# Mutating a minibinder against a carrier domain-containing protein

The target is a carrier domain-containing protein from Actinomycetes.

Target sequence: MTDTPSERPGADQIAAGVTAFLHERVKVTPDPEQDLFAAGLVSSMFAMELVVHLEREHDIVIAGPDLVLDNFRSVRRMTDLVLRLREEPVASGA

Starting binder sequence: MSERERRELARALRRFRPEIKREILRDIRRADGVPGASEEELERLFVEWVEERGIDEERFLRVLERLA

The predicted pose of the binder on its target:
């Protein structure tokens, strides 16, 4: 029985995808709350690559006050960010 | 990646806040180990880094523009 995930991945699936991306790039599986910058696992350049990955994977836009390094400090923070941006019914630009 | 896209990426990097730009260039210098490289040369290496990793250049450029 091979199921296609629902159209709306949950927090577990989002976190797993972020963790898998990190595992492929830095060969670790960090705890969801681990500070990735303090641990030396993520650089500023890699954080921008994470932005691109998350936008593409979840069809969201990360901009303005959400585009800060603190939002990419851990798997949990990135998961929360995706969940928040996915739920915004935004029609206004600016 | 076209020459135009390469120039746009380099120009976007130049518009970052100085502290963020320094962090990015430091990461490039560490990864390539090119002592004494000029800032302009490091910017070109940044563009090549994006290309080599297969990062979606259009999306990446949009992210850079938001950081400027």

All structures and effects described here are computed predictions, without experimental confirmation.

## Step 1: Glu23Asn and Arg59Lys

With Glu23Asn and Arg59Lys, the binder likely ranks below the parent sequence, the best design so far, which is replaced only when a variant outranks it. In the parent, binder Glu23 grazes target Ser44, and binder Arg59 lies against target Val52 and Arg56. The variant has no reliable bound pose. Lysine preserves the positive charge, but either mutation could be responsible.

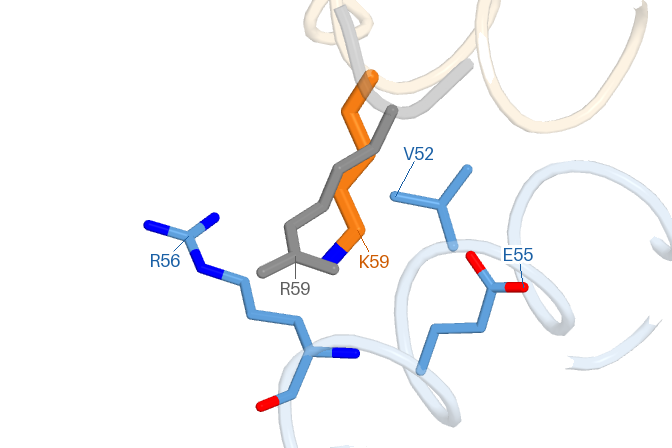
Arg59Lys is shown near target Val52, Glu55 and Arg56, with the old side chain gray, the new one orange and target residues blue. These views use one predicted model apiece and draw its polar contacts as dashes; a bond that most other predictions lack is treated as absent in the text.

## Step 2: Arg53Glu and Phe60Leu

Arg53Glu and Phe60Leu are predicted to make the design bind worse. Binder Arg53 forms a salt bridge with target Glu49, while binder Phe60 covers target Met48 and Val52. The variant cannot be placed confidently, but glutamate may repel Glu49, and leucine may cover the hydrophobic patch less fully.

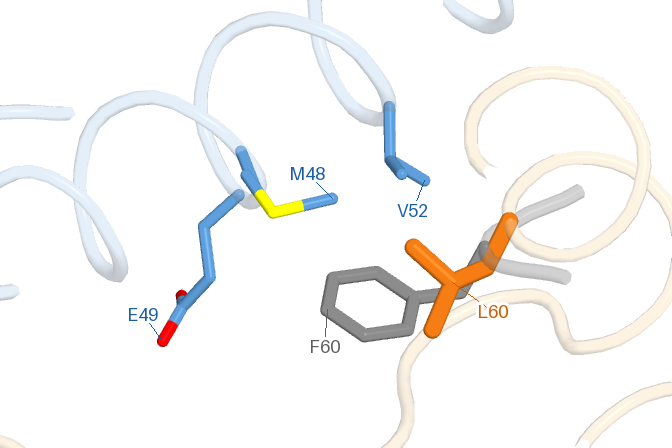
Phe60Leu is shown with target Met48, Glu49 and Val52.

## Step 3: Asp27Glu and Val63Leu

Following Asp27Glu and Val63Leu, the binder is expected to hold the target less tightly. Binder Asp27 rests on target Met45, and binder Val63 on target Val51. Each mutation adds a carbon without changing chemical class, so crowding is possible, although the pose is too uncertain to show it.

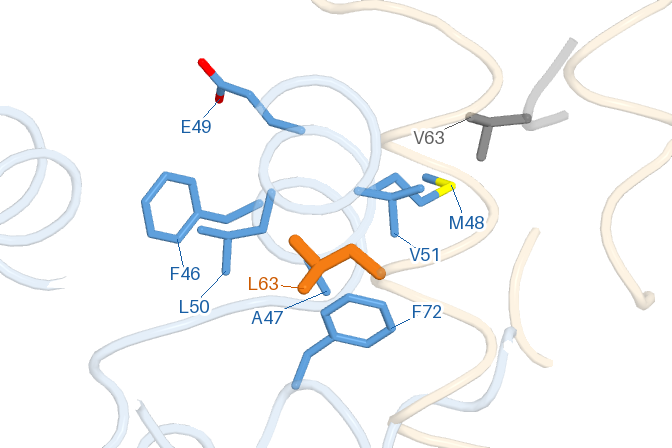
Val63Leu is overlaid on the parent's pose, near target Met48 and Val51.

## Step 4: Ile24Val and Phe60Met

For Ile24Val and Phe60Met, the predicted verdict is improved binding. Binder Ile24 packs against target Met45 and Met48, whereas the smaller valine only brushes them and Ser44. Binder Met60 keeps phenylalanine's contacts with target Met48 and Val52.

Elsewhere, binder Asp27 gains contact with target Ser43 and a hydrogen bond to the backbone of target Ser44, and binder Phe46 reaches target Met48. A smaller side chain and a more flexible one may together let the helices settle more snugly. Both mutations enter the parent sequence.

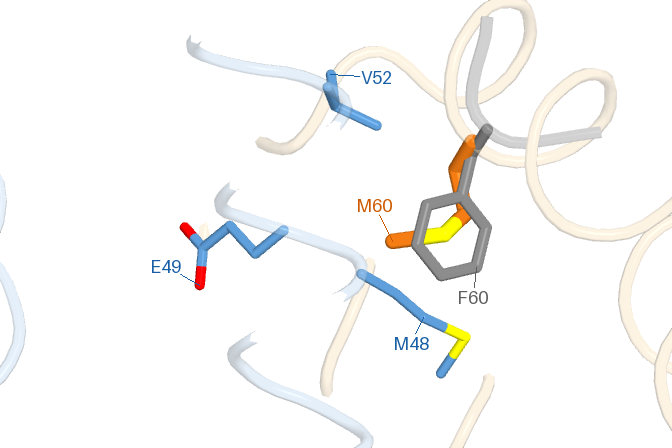
Phe60Met is shown with target Met48, Glu49 and Val52.

## Step 5: Arg59Asp and Leu64Tyr

For this binder, Arg59Asp and Leu64Tyr greatly hinder predicted binding, and no dependable pose emerges. Aspartate removes the like-charge pairing of binder Arg59 with target Arg56, but also the long chain that lies across target Val52. Binder Leu64 contacts target Met48, where tyrosine may be too bulky.

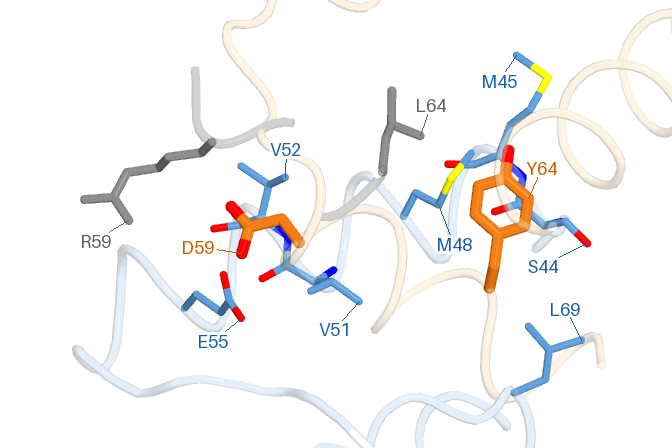
Arg59Asp and Leu64Tyr are overlaid on the parent's pose, near target Met48, Val52 and Glu55.

## Step 6: Arg59Pro, Val63Ala and Arg66Tyr

The computed effect of Arg59Pro, Val63Ala and Arg66Tyr is a large reduction in binding. Binder Arg66 forms a salt bridge with target Glu55, hydrogen-bonds to the backbone of target Ile62, and touches target Ala63 and Leu67. Tyrosine cannot supply that charge, alanine offers target Val51 less surface, and proline may distort the binder's fourth helix. Without a reliable pose, these explanations remain inferences.

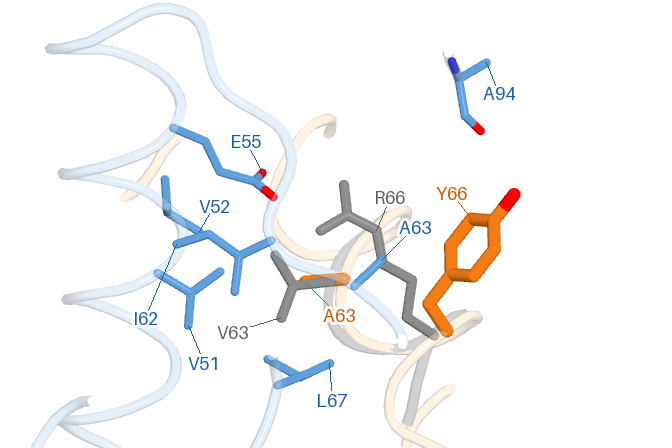
Arg66Tyr and Val63Ala are overlaid on the parent's pose, near target Val51, Glu55 and Ile62.

## Step 7: Trp49Ile and Arg66His

With Trp49Ile and Arg66His, the binder likely ranks below the parent sequence. Binder Trp49 spans target Met45 and Phe46, while isoleucine only skims target Met45 and Glu49. Binder His66 hydrogen-bonds to the backbone of target Gly64 and still touches target Leu67, but loses the salt bridge to target Glu55. Binder Arg59 takes over that bridge, apparently without making up for the losses.

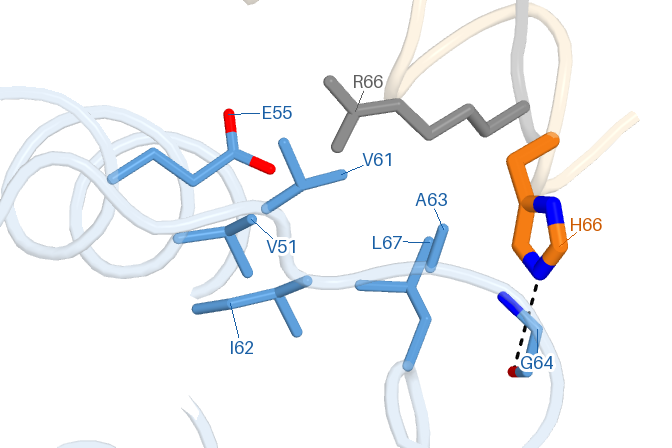
Arg66His is shown with target Glu55, Ile62, Gly64 and Leu67.

## Step 8: Arg53Tyr and Arg59Met

Arg53Tyr and Arg59Met are predicted to make the design bind far worse, with no well-defined pose. The two binder arginines sit near target Arg25 and Arg56, respectively, so neutral replacements should ease repulsion. Losing the salt bridge from binder Arg53 to target Glu49 may outweigh that relief.

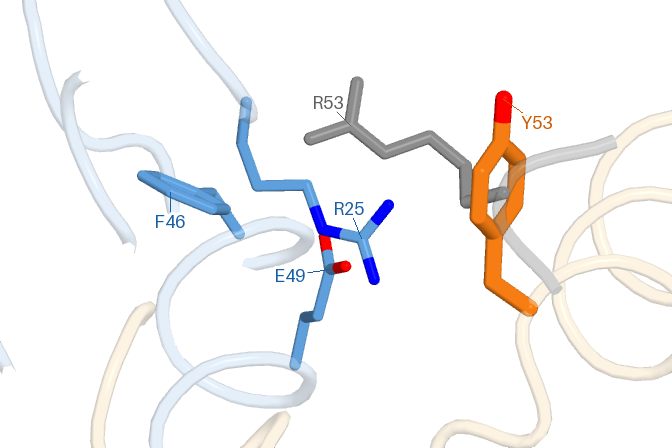
Arg53Tyr is overlaid on the parent's pose, near target Arg25, Phe46 and Glu49.

## Step 9: Asp27Glu, Trp49Tyr and Arg59Thr

Following Asp27Glu, Trp49Tyr and Arg59Thr, binding is expected to be much weaker. Glutamate lengthens the side chain that meets the backbone of target Ser44, tyrosine offers target Met45 and Phe46 a smaller ring, and threonine has less reach toward target Val52 and Arg56. Any of these could matter, as the variant cannot be reliably positioned.

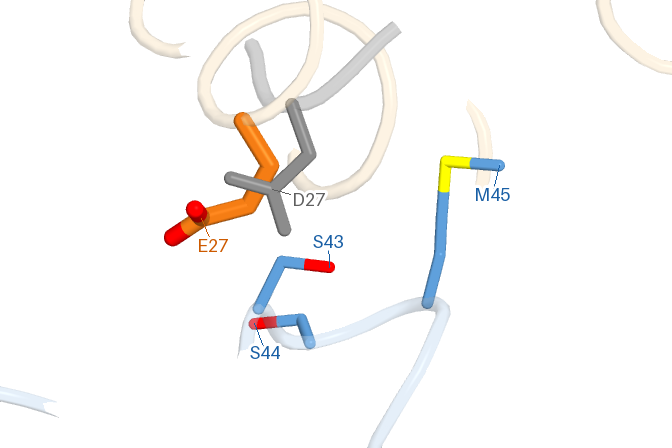
Asp27Glu is overlaid on the parent's pose, near target Ser43, Ser44 and Met45.

## Step 10: Arg53Tyr and Arg66Leu

For Arg53Tyr and Arg66Leu, the predicted verdict is greatly worsened binding. The mutations remove the binder's salt-bridge partners for both target Glu49 and Glu55. No convincing pose remains, suggesting that these charge pairs help orient the binder along the target helix.

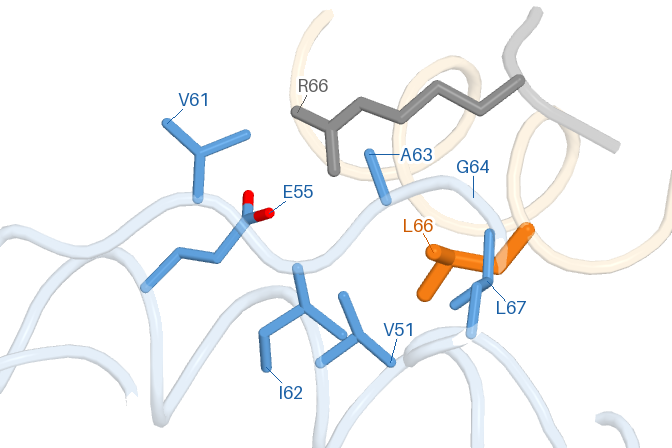
Arg66Leu is overlaid on the parent's pose, near target Glu55, Ile62 and Leu67.

## Step 11: Glu52Arg and Glu57Pro

For this binder, Glu52Arg and Glu57Pro greatly help predicted binding. Neither position makes a lasting target contact before or after. Binder Val24 now packs against target Met45, and binder Asp27 gains a hydrogen bond to that residue's backbone, but these shifts hardly explain so large an effect.

Proline may steady the start of the binder's fourth helix, and removing two negative charges while adding a positive one may suit a surface bearing target Glu49 and Glu55. Both mutations join the parent sequence.

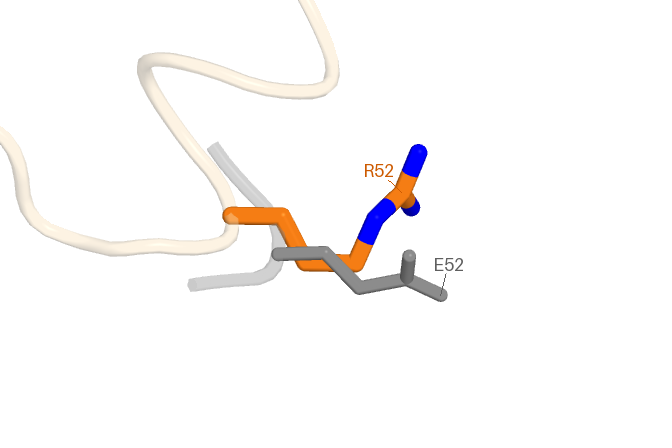
Glu52Arg is shown with no target residue close enough to draw.

## Step 12: Phe16Met and Leu64Val

The computed effect of Phe16Met and Leu64Val on binding is an improvement. Binder Phe16 has no persistent contact in the parent, whereas methionine lightly touches target Met48. At binder position 64, leucine and valine both merely graze Met48. Binder Val24 shifts its packing from target Met45 to Met48. These small changes leave the cause unclear, and both mutations are carried forward.

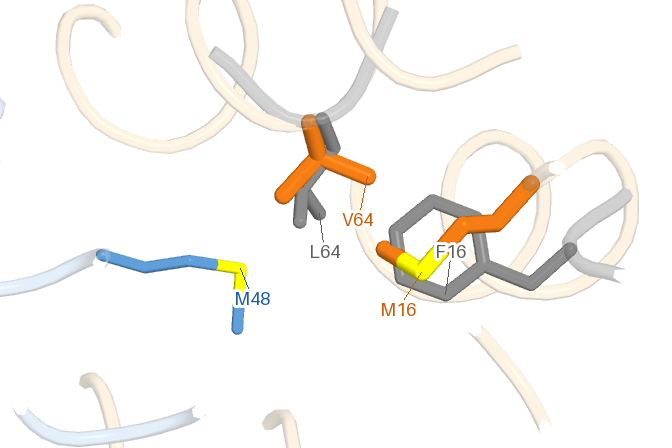
Phe16Met and Leu64Val are shown with target Met48.

## Step 13: Glu23His, Asp27Thr and Arg53Val

With Glu23His, Asp27Thr and Arg53Val, the binder likely ranks far below the parent sequence. Binder Glu23 and Asp27 both hydrogen-bond to target Ser44, the latter to its backbone, and binder Arg53 pairs with target Glu49. Disturbing these polar links together may explain why the variant finds no clear pose.

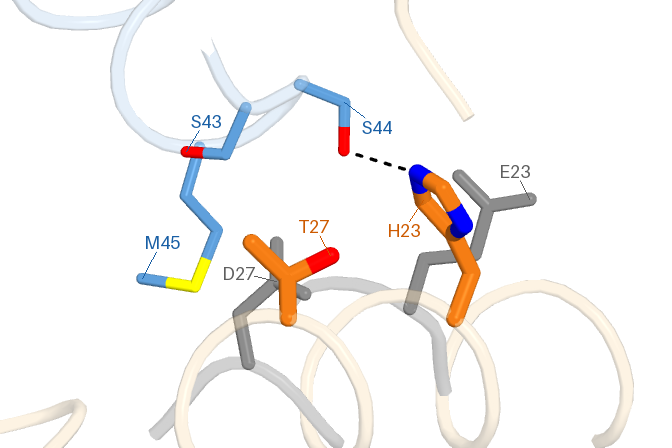
Asp27Thr and Glu23His are shown with target Ser43, Ser44 and Met45.

## Step 14: Arg53Val and Ile55Lys

Arg53Val and Ile55Lys are predicted to make the design bind far worse. Binder Val53 touches target Glu49 but cannot form a salt bridge. Ile55, in a binder loop, nestles against target Glu49 and Val52, whereas lysine makes no stable contact. Binder Val24 also loses its packing with target Met48, and binder Arg66 with target Leu67. Both charge pairing and hydrophobic fit appear to suffer.

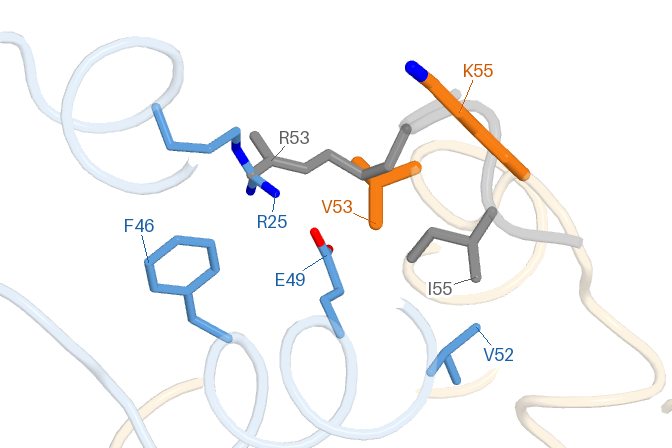
Arg53Val and Ile55Lys are shown with target Arg25, Glu49 and Val52.

## Step 15: Asp27Glu and Met60Phe

Following Asp27Glu and Met60Phe, the binder is expected to hold the target less tightly. Binder Glu27 adds hydrogen bonds to target Ser43 and the backbone of target Met45, and binder Phe60 still covers target Met48 and Val52. However, binder Val24 and Phe46 both lose their packing against Met48, which may cost more than the added hydrogen bonds repay.

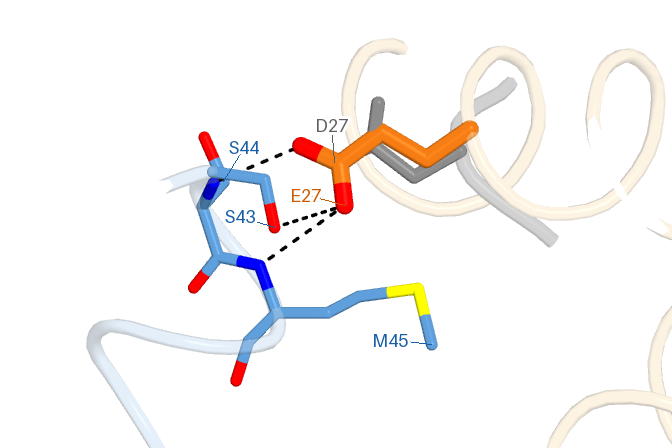
Asp27Glu is shown with target Ser43, Ser44 and Met45.

## Step 16: Ile55Pro and Arg59Ser

For Ile55Pro and Arg59Ser, the predicted verdict is much poorer binding. Proline gives up isoleucine's contacts with target Glu49 and Val52. Binder Ser59 still touches Val52 and hydrogen-bonds to target Arg56, but binder Met60 loses its hold on Val52. Thinner packing around this target valine is a plausible cause, despite new hydrogen bonds elsewhere.

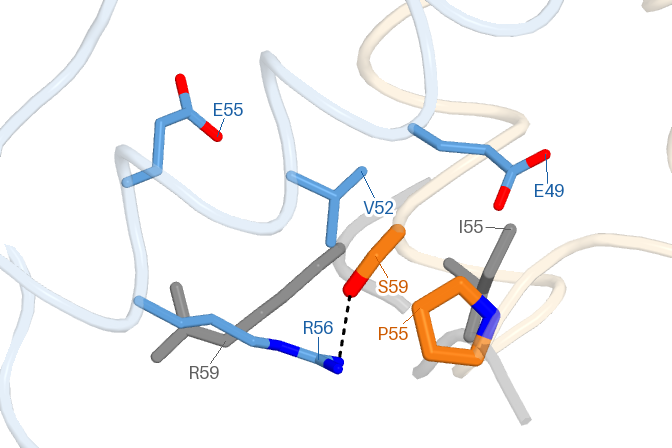
Arg59Ser and Ile55Pro are shown with target Glu49, Val52 and Arg56.

## Step 17: Ile28Leu and Val64Trp

For this binder, Ile28Leu and Val64Trp strongly hinder modelled binding. Leucine retains isoleucine's contact with target Met45, and tryptophan packs against target Met48, which valine only grazes. Binder Phe46, however, loses contact with Met48. The large ring may disturb its neighbors, although the contacts do not account for the size of the drop.

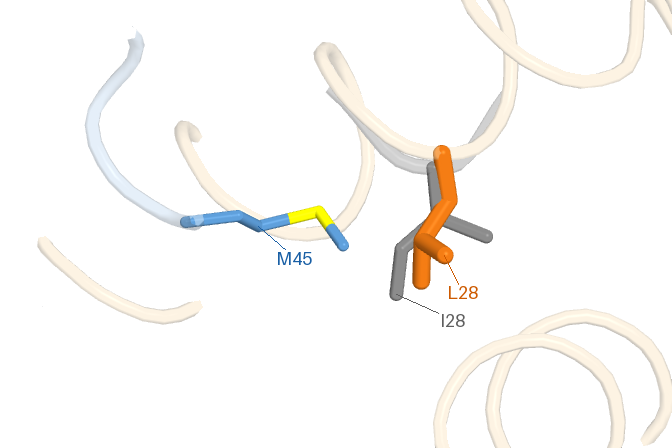
Ile28Leu is shown with target Met45.

## Step 18: Glu19Ser, Glu23Thr and Val64Leu

The computed effect of Glu19Ser, Glu23Thr and Val64Leu on binding is an improvement. Binder position 19 has no steady contact either way, and binder Thr23 gives up glutamate's hydrogen bond to target Ser44, while binder Asp27 gains one. The restored binder Leu64 packs against target Met48, and binder Arg53 adds packing against target Glu49. Closer fit and reduced negative charge may both contribute. All three mutations enter the parent sequence.

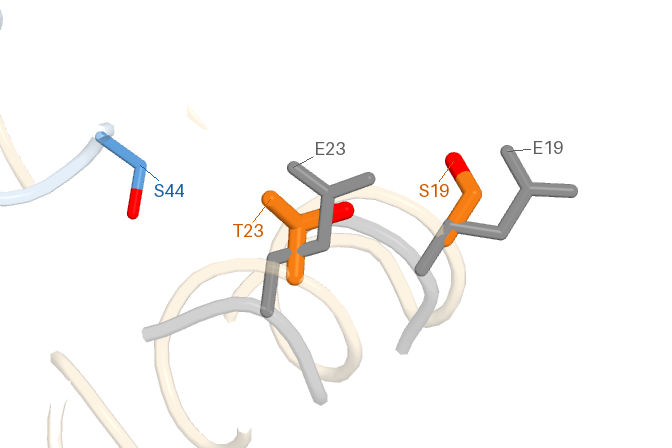
Glu23Thr and Glu19Ser are shown with target Ser44.

## Step 19: Val24Ile and Val63Leu

With Val24Ile and Val63Leu, the binder likely ranks far below the parent sequence. Binder Ile24 keeps the contact with target Met48, and binder Leu63 reaches beyond target Val51 to target Met48 and Leu67. Meanwhile, binder Leu64 loses its packing with Met48, and binder Arg66 with target Leu67. The larger side chains may displace useful neighbors, and neither is kept.

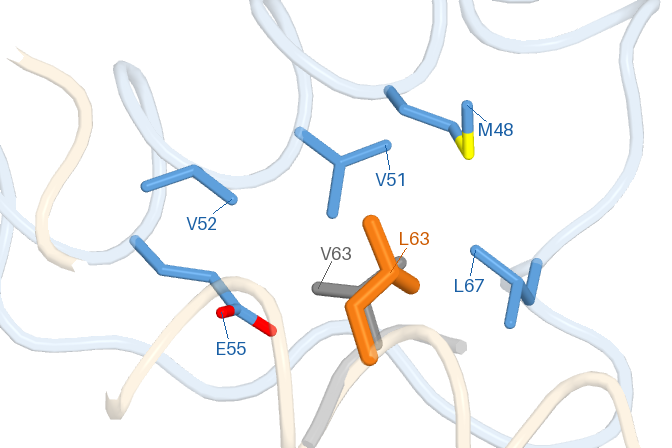
Val63Leu is shown with target Met48, Val51 and Leu67.

## The final design and what the target favors

The best design is the parent sequence from step 18, predicted to bind far better than the start. It carries Phe16Met, Glu19Ser, Glu23Thr, Ile24Val, Glu52Arg, Glu57Pro and Phe60Met.

Final sequence: MSERERRELARALRRMRPSIKRTVLRDIRRADGVPGASEEELERLFVEWVERRGIDPERMLRVLERLA

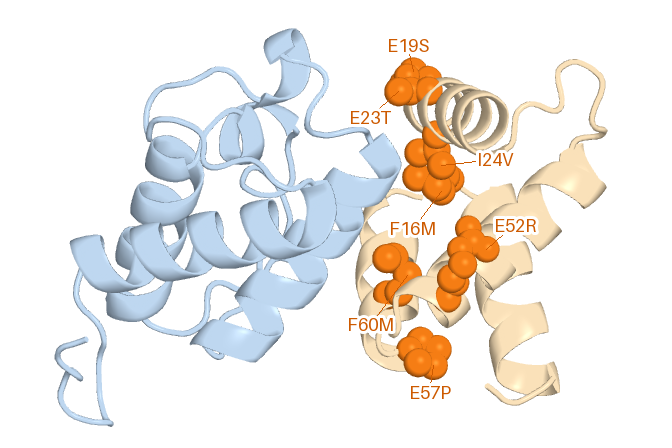
The final complex is shown with the target pale blue, the binder pale orange and side chains that differ from the start as orange spheres.

The predictions favor a closely fitted hydrophobic surface over target Met45, Met48, Val51 and Val52. Binder Ile28 and Trp49 cover target Met45, while binder Val24, Phe46, Met60, Leu64 and Leu67 surround target Met48. Binder Val63 meets target Val51, and binder Ile55, Arg59 and Met60 enclose target Val52.

Around this patch, they favor arginines at binder positions 53 and 66 to pair with target Glu49 and Glu55, and aspartate at binder position 27 to hydrogen-bond with target Ser44. Fewer glutamates on the binder's periphery and proline at position 57 also accompany better predicted binding.

Because the mutations come in groups, each preference is an inference. With that limit, the predictions argue against replacing binder Asp27, Trp49, Arg53, Ile55, Arg59 or Arg66, and against large aromatic rings at position 64. In the binder's central patch they favor moderate size over added bulk: valine at 24 and 63, flexible methionine at 60 and leucine at 64.